How can a small helical protein grip a surface where greasy side chains lie among charged ones? This site on endoribonuclease YbeY from Bacillota spans strands, a helix and loops, and an 83-residue minibinder has to cover nonpolar patches while accommodating acidic groups that prefer water.

Target sequence: MAIDFVYEDELKLSKDNYEQQFIKIVEAALQYLKIEDDVELSCIIVDDERIHEINKEYRNIDRSTDVISFALEDNDQFYVAGMPRSLGDIFISYHHACIQAEEYQHTLKREMCFLFTHGLLHLLGYDHMNEEDEKEMFTLQKEILNQLGIERG

Starting binder: MRERIREYIEKYEEISPSAVRLLSRILLAIEVGSPKMIRRAIRLAEKLARAVRRYRAFRSLSDEQADDVIRFAREIMEELRRR

Computed backbone of the complex, before any changes:
């Protein structure tokens, strides 16, 4: 299992680099789900104006948000020999993360990891379509963060 | 190149959701534009070119449409590699 992870901070908004922490989150999620394939995905940190533009252009939703995930495996998985599974792309609003970290009284690192894990589980097929999926998703999200020592204070 | 990708997305929007999904992610990667994301766009275009005739996800494309999509995906790869 190899992880081809692209991490970008578009405007260099954060002093901290979350790349290694996010890779550990991907590893934990893949291990929990027993996924043995090589995978690729991206996470791009953007400002609020940028995530608003992306949301409007690609989702037809005219407002900003904290995280957007664009899954490539929603309906079909297709494996091309010699290429990893393309899970998709995650966009995180730095501004929403900062506001939410302050509002919930935990570190920015905790909030960034929470948003990333949430987006990652969406790429892996979890969604909010029903109560059972939502409950399973939040349980798994908490377990991953706890395993990595990223707990709510 | 972005405008041409948008034209292809519109052209196939009602025909092949899978082709449109990959083209949309290629476009988004190009819009991010960093060297790593340009390499991601090239990989996605390669995946599109190689998958079109092999998977049921693309069965809605006629032979002519599949050739068109494959040719365009390869054109994307060639252009991005020149950057």

All structures and outcomes here are computed predictions, and none has been measured. Each round mutates the binder, starting from the best design so far, called the parent.

Q: In round 1, does changing glutamate 7 to arginine make the binder hold on more tightly?

A: Seemingly not; its predicted grip stays similar. Neither side chain at this helix 1 position makes lasting contact with the target, which probably explains why the charge can flip. The parent stays.

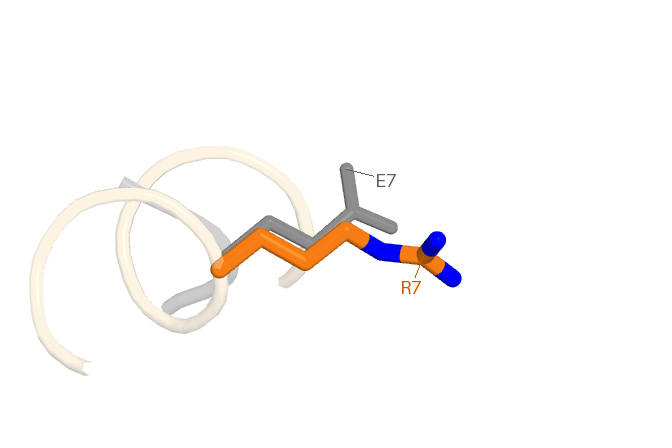
Glutamate 7 to arginine, old side chain gray and new orange, with no target residue (blue in close-ups) near enough to draw. The close-ups each come from a single predicted structure, whose polar contacts are dashed; the description keeps to bonds found in a majority of the models.

Q: Round 2 changes leucine 22 to tryptophan, methionine 37 to asparagine, arginine 40 to isoleucine and lysine 47 to glutamate. Does it bind less or more avidly?

A: Far less avidly, by prediction, and it cannot be placed reliably on the target. In the parent's helix 3, Met37 rests against target Val6 and Ser42, while Arg40 forms salt bridges with target Glu40 and Asp89. Losing these could matter, though no mutation is isolated.

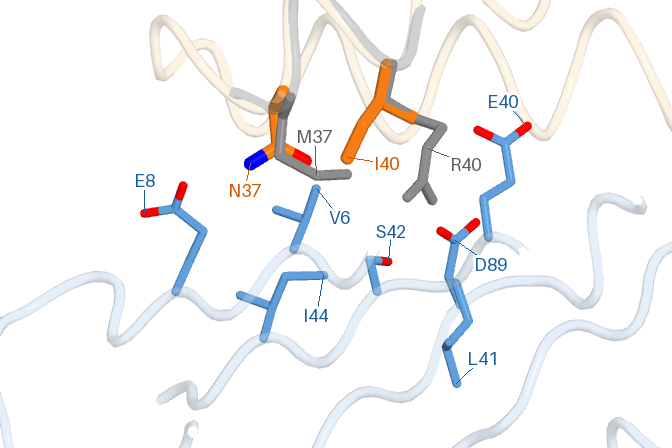
Arginine 40 to isoleucine and methionine 37 to asparagine, overlaid on the parent's pose near target Val6, Glu40, Ser42 and Asp89.

Q: Suppose we are deciding whether to order round 3, methionine 37 to tyrosine. Does it bind better or worse?

A: Worse; predicted binding drops steeply, and no convincing pose emerges. Flexible methionine apparently fits against target strand residues Val6 and Ser42 in a way that a broad, rigid ring cannot.

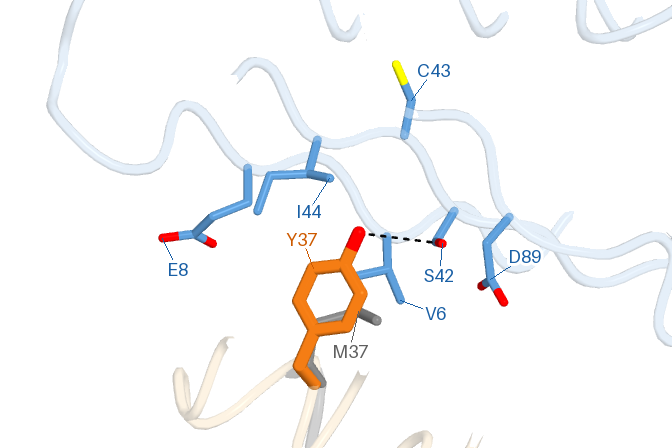
Methionine 37 to tyrosine, near target Val6, Ser42 and Ile44.

Q: In round 4, is the effect of leucine 22 to lysine on affinity positive, negative or null?

A: Essentially null, as computed. On helix 2, lysine lies against target Leu72 and Phe78 as leucine does, its hydrocarbon stem presumably serving as a substitute.

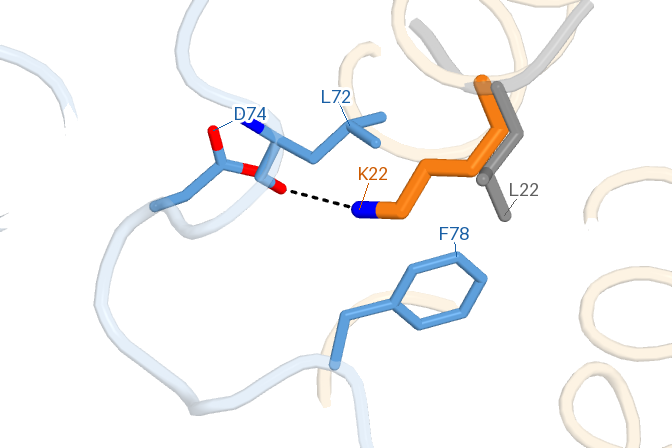
Leucine 22 to lysine, beside target Leu72, Asp74 and Phe78.

Q: Round 5 changes arginine 21 to glutamate, leucine 22 to valine, alanine 51 to glutamine and phenylalanine 58 to leucine. Does binding improve?

A: No, the prediction is roughly neutral, so the starting design remains the parent. Binder positions 22 and 58 release target Leu72 and Phe78, respectively. Binder Glu21 hydrogen-bonds to the backbone of target Glu73 despite their like charges, so gains and losses may cancel.

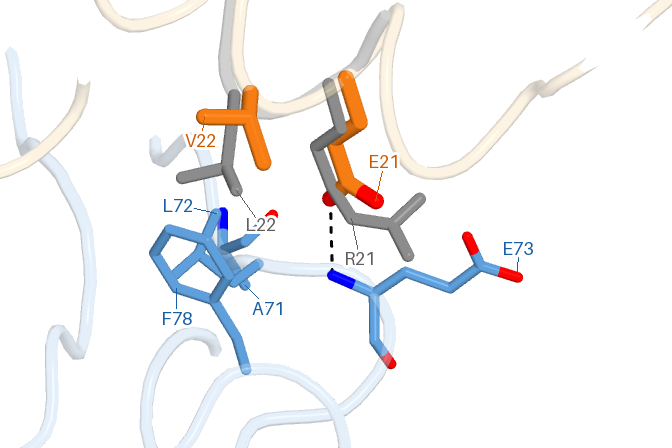
Arginine 21 to glutamate and leucine 22 to valine, near target Leu72, Glu73 and Phe78.

Q: Round 6 changes serine 24 to glutamate, arginine 39 to glutamate, leucine 44 to tyrosine and lysine 47 to leucine. Compared with the parent, has binding improved?

A: Yes, predicted binding has improved, and all four mutations carry forward. Where binder Leu44 only grazes the target, tyrosine reaches target Leu72 and hydrogen-bonds to Asp89, its ring and hydroxyl suiting this mixed patch. Binder Leu47 trades hydrogen bonds with target Pro84 and Ser86 for nonpolar contact with Val80. Binder Glu24 settles against target Tyr58, while position 39 stays unengaged. The credit cannot be divided among them.

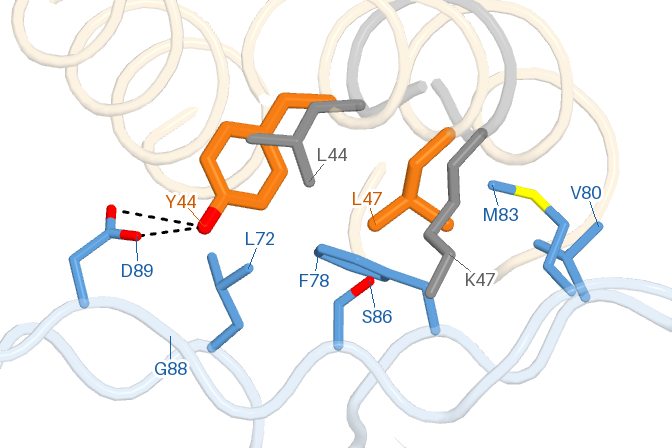
Lysine 47 to leucine and leucine 44 to tyrosine, among target Leu72, Phe78, Val80, Met83 and Asp89.

Q: Round 7 changes serine 18 to methionine, glutamate 24 to tryptophan, valine 32 to leucine and arginine 50 to valine. Is the hold tighter?

A: Seemingly not; the modelled grip loosens greatly despite added packing. Binder Leu32 extends to target Glu10, while binder Met37 leaves target Val6 and Ser42, suggesting that extra bulk shifts the fit. Binder position 50 also loses its hydrogen bond to the backbone of target Ala81.

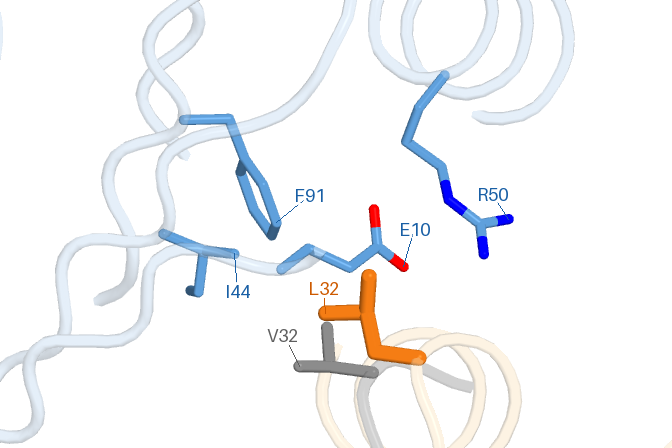
Valine 32 to leucine, near target Glu10, Ile44 and Phe91.

Q: Round 8 changes arginine 25 to asparagine, lysine 36 to methionine, tyrosine 44 to methionine and phenylalanine 58 to leucine. Is binding less or more avid?

A: Much less avid, by prediction. Binder Met44 only brushes target Leu72 and has no hydroxyl to offer Asp89, a plausible cost. Binder Leu58 also loses target Phe78, and binder Arg40 its salt bridge with target Asp4.

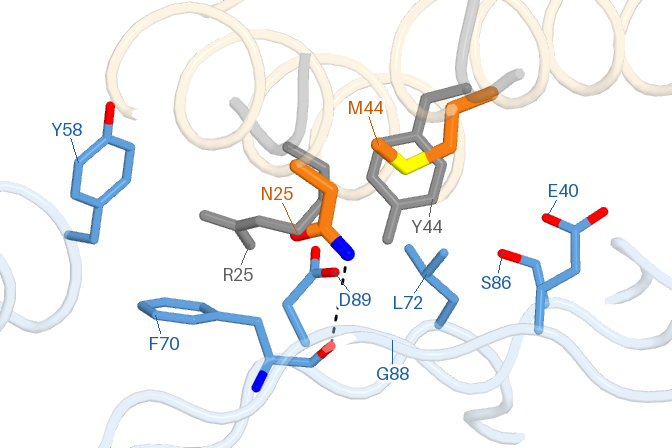
Arginine 25 to asparagine and tyrosine 44 to methionine, near target Phe70, Leu72 and Asp89.

Q: Round 9 offers glutamate 24 to methionine, valine 32 to methionine, leucine 47 to valine and phenylalanine 58 to methionine. Would we be ordering a better or worse binder?

A: Worse; expected binding drops. Binder positions 47 and 58 both give up target Phe78. Again, a longer residue 32 accompanies binder Met37 slipping off target Val6 and Ser42, hinting at crowding.

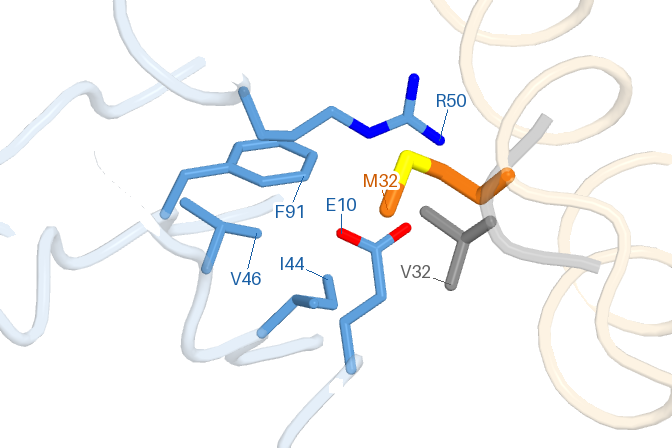
Valine 32 to methionine, near target Glu10, Ile44 and Phe91.

Q: Round 10 changes arginine 21 to glutamate, arginine 43 to tyrosine, alanine 57 to isoleucine and phenylalanine 58 to leucine. Is the effect positive, negative or null?

A: Strongly negative for computed affinity. The arginines' salt bridges with target Asp74 and Glu40 disappear, and both binder loop positions leave target Phe78. Binder Tyr43 gains a hydrogen bond to the backbone of target Pro84, apparently too little compensation.

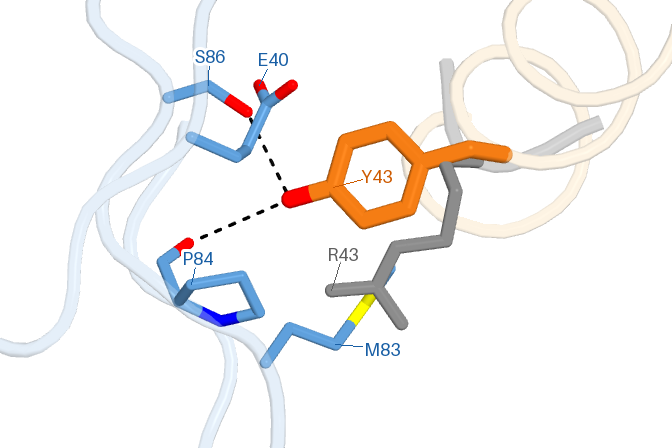
Arginine 43 to tyrosine, beside target Glu40, Met83, Pro84 and Ser86.

Q: Round 11 changes leucine 22 to asparagine, glutamate 31 to lysine, arginine 50 to phenylalanine and tyrosine 55 to phenylalanine. Does this improve binding?

A: No, it makes predicted binding far worse. Binder Lys31 turns repulsion from target Glu57 into a salt bridge, but the new phenylalanines forfeit hydrogen bonds to the target backbone at Ala81 and Tyr79. A weakened hold on that loop may outweigh the charge pairing.

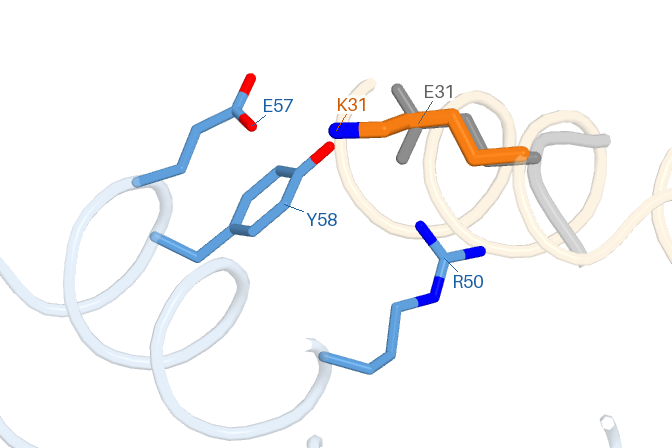
Glutamate 31 to lysine, near target Arg50, Glu57 and Tyr58.

Q: Round 12 changes glutamate 24 to arginine, serine 34 to asparagine, methionine 37 to arginine and arginine 40 to glutamine. Has binding improved over the parent?

A: No, modelled binding has declined sharply, leaving the pose uncertain. Binder Arg37 would bring charge to the target's greasy Val6 and Ile44, and neutral glutamine cannot keep the salt bridges with target Asp4 and Glu40. Either could contribute.

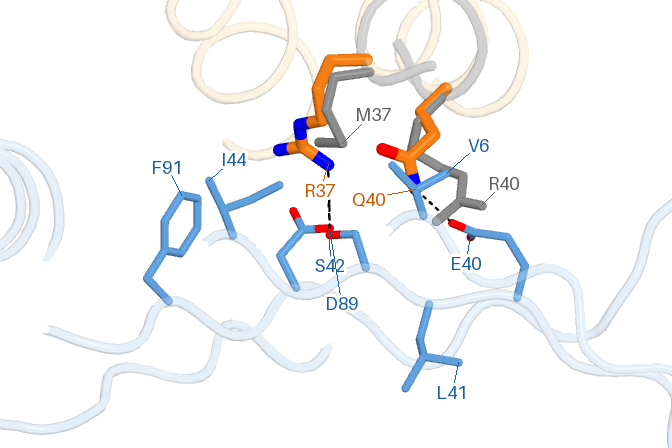
Arginine 40 to glutamine and methionine 37 to arginine, near target Val6, Glu40 and Ile44.

Q: In round 13, does arginine 25 to alanine tighten the hold?

A: Seemingly yes; predicted binding strengthens, and this becomes the parent. On helix 2, alanine keeps contact with target Leu72 but gives up Phe70, while binder Arg21 now nestles against target Asp74. The contacts alone do not explain the gain; perhaps a bulky, charged group is costly beside these nonpolar residues.

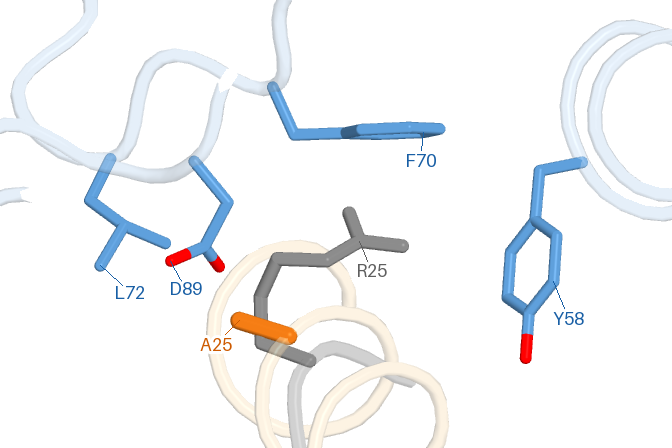
Arginine 25 to alanine, near target Phe70, Leu72 and Asp89.

Q: Round 14 changes valine 32 to histidine, lysine 36 to valine, arginine 40 to valine and tyrosine 55 to valine. Does it bind less or more avidly?

A: Far less avidly, as modelled, with no dependable pose. Histidine may be too large or polar for target Ile44 and Phe91, and binder Val40 offers no charge to target Asp4 and Glu40.

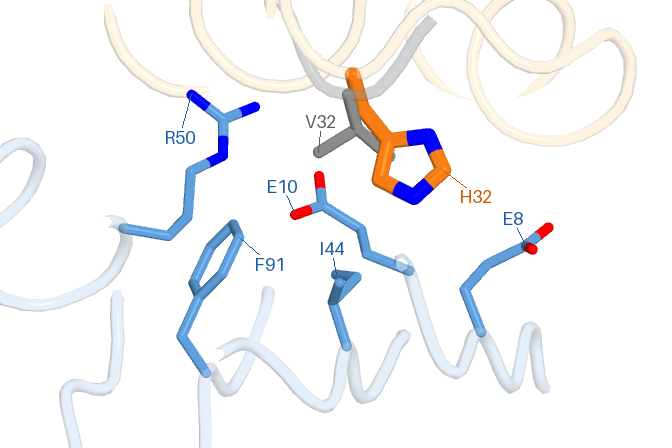
Valine 32 to histidine, overlaid on the parent's pose near target Glu10, Ile44 and Phe91.

Q: Round 15 offers alanine 25 to arginine, leucine 28 to isoleucine, leucine 47 to lysine and isoleucine 70 to phenylalanine. If we order it, should we expect better or worse binding?

A: Much worse; predicted binding falls. Restoring binder Arg25 undoes a favorable mutation, binder Ile28 loses target Ile54, and binder Tyr44 no longer rests against target Asp89. New polar contacts from the arginine and lysine apparently cannot compensate. Binder position 70 stays outside the interface.

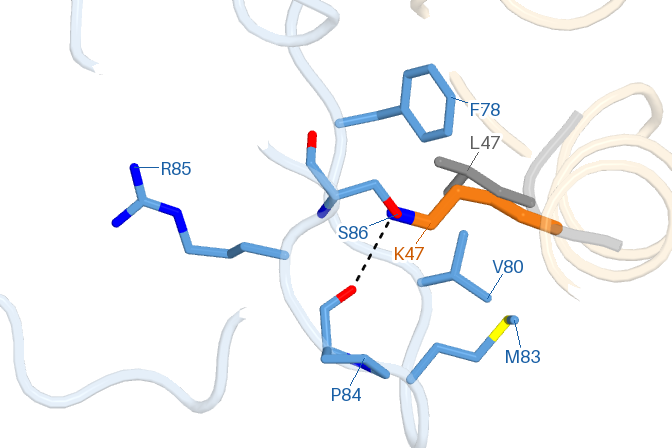
Leucine 47 to lysine, near target Phe78, Met83, Pro84 and Ser86.

Q: Round 16 changes glutamate 24 to arginine, leucine 27 to glutamate, leucine 47 to lysine and tyrosine 55 to serine. Is the effect positive, negative or null?

A: About null for predicted affinity, so the parent stays. Binder Lys47 hydrogen-bonds to target Pro84 and Ser86, and binder Glu31 pairs with target Arg50. These may offset reduced contact with target Tyr58 and the hydrogen bond lost between binder position 55 and target Tyr79.

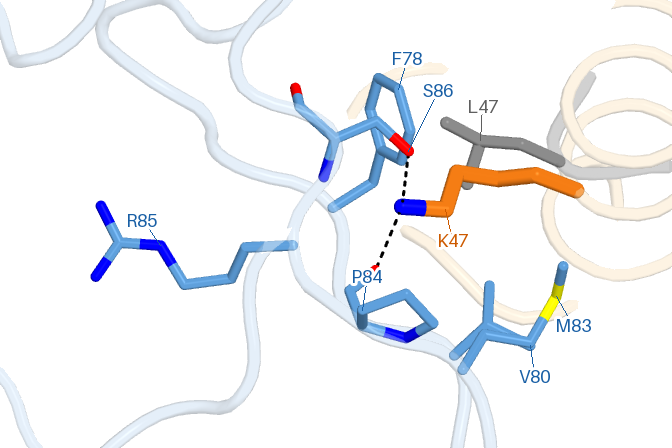
Leucine 47 to lysine, beside target Phe78, Val80, Pro84 and Ser86.

The best design comes from round 13 and is predicted to bind far better than the start. It carries Glu24, Ala25, Glu39, Tyr44 and Leu47.

Final binder: MRERIREYIEKYEEISPSAVRLLEAILLAIEVGSPKMIERAIRYAELLARAVRRYRAFRSLSDEQADDVIRFAREIMEELRRR

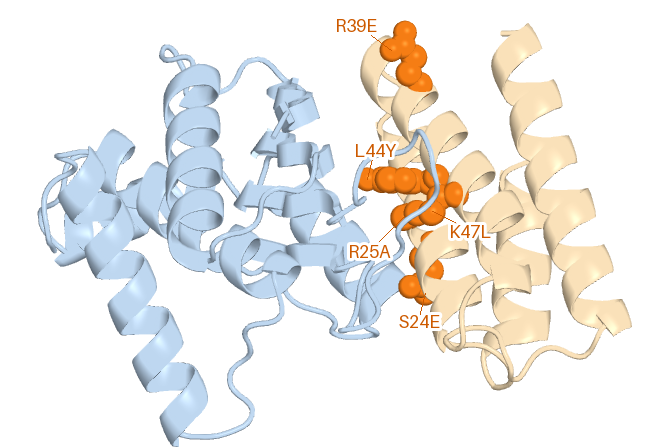
The final complex, target pale blue and binder pale orange, with side chains that differ from the start as orange spheres.

What does this target want? Against its strands, the predictions favor flexible methionine at binder position 37 and, judging from combined mutations, compact valine at 32 and arginine at 40 to meet the acids. Beside target Leu72, they favor a small alanine at binder position 25 and probably tyrosine at 44, which also reaches target Asp89. Binder Leu28 covers an aromatic patch, while binder Arg50, Tyr55 and Phe58 hold the loop around target Phe78 through packing and backbone hydrogen bonds.

Binder positions 7 and 22 look tolerant, and some changes at 47, 55 and 58 can be absorbed. The predictions disfavor tyrosine at 37 and, less directly, enlarging residue 32 or removing arginine from 40 or 50, even when new contacts appear elsewhere.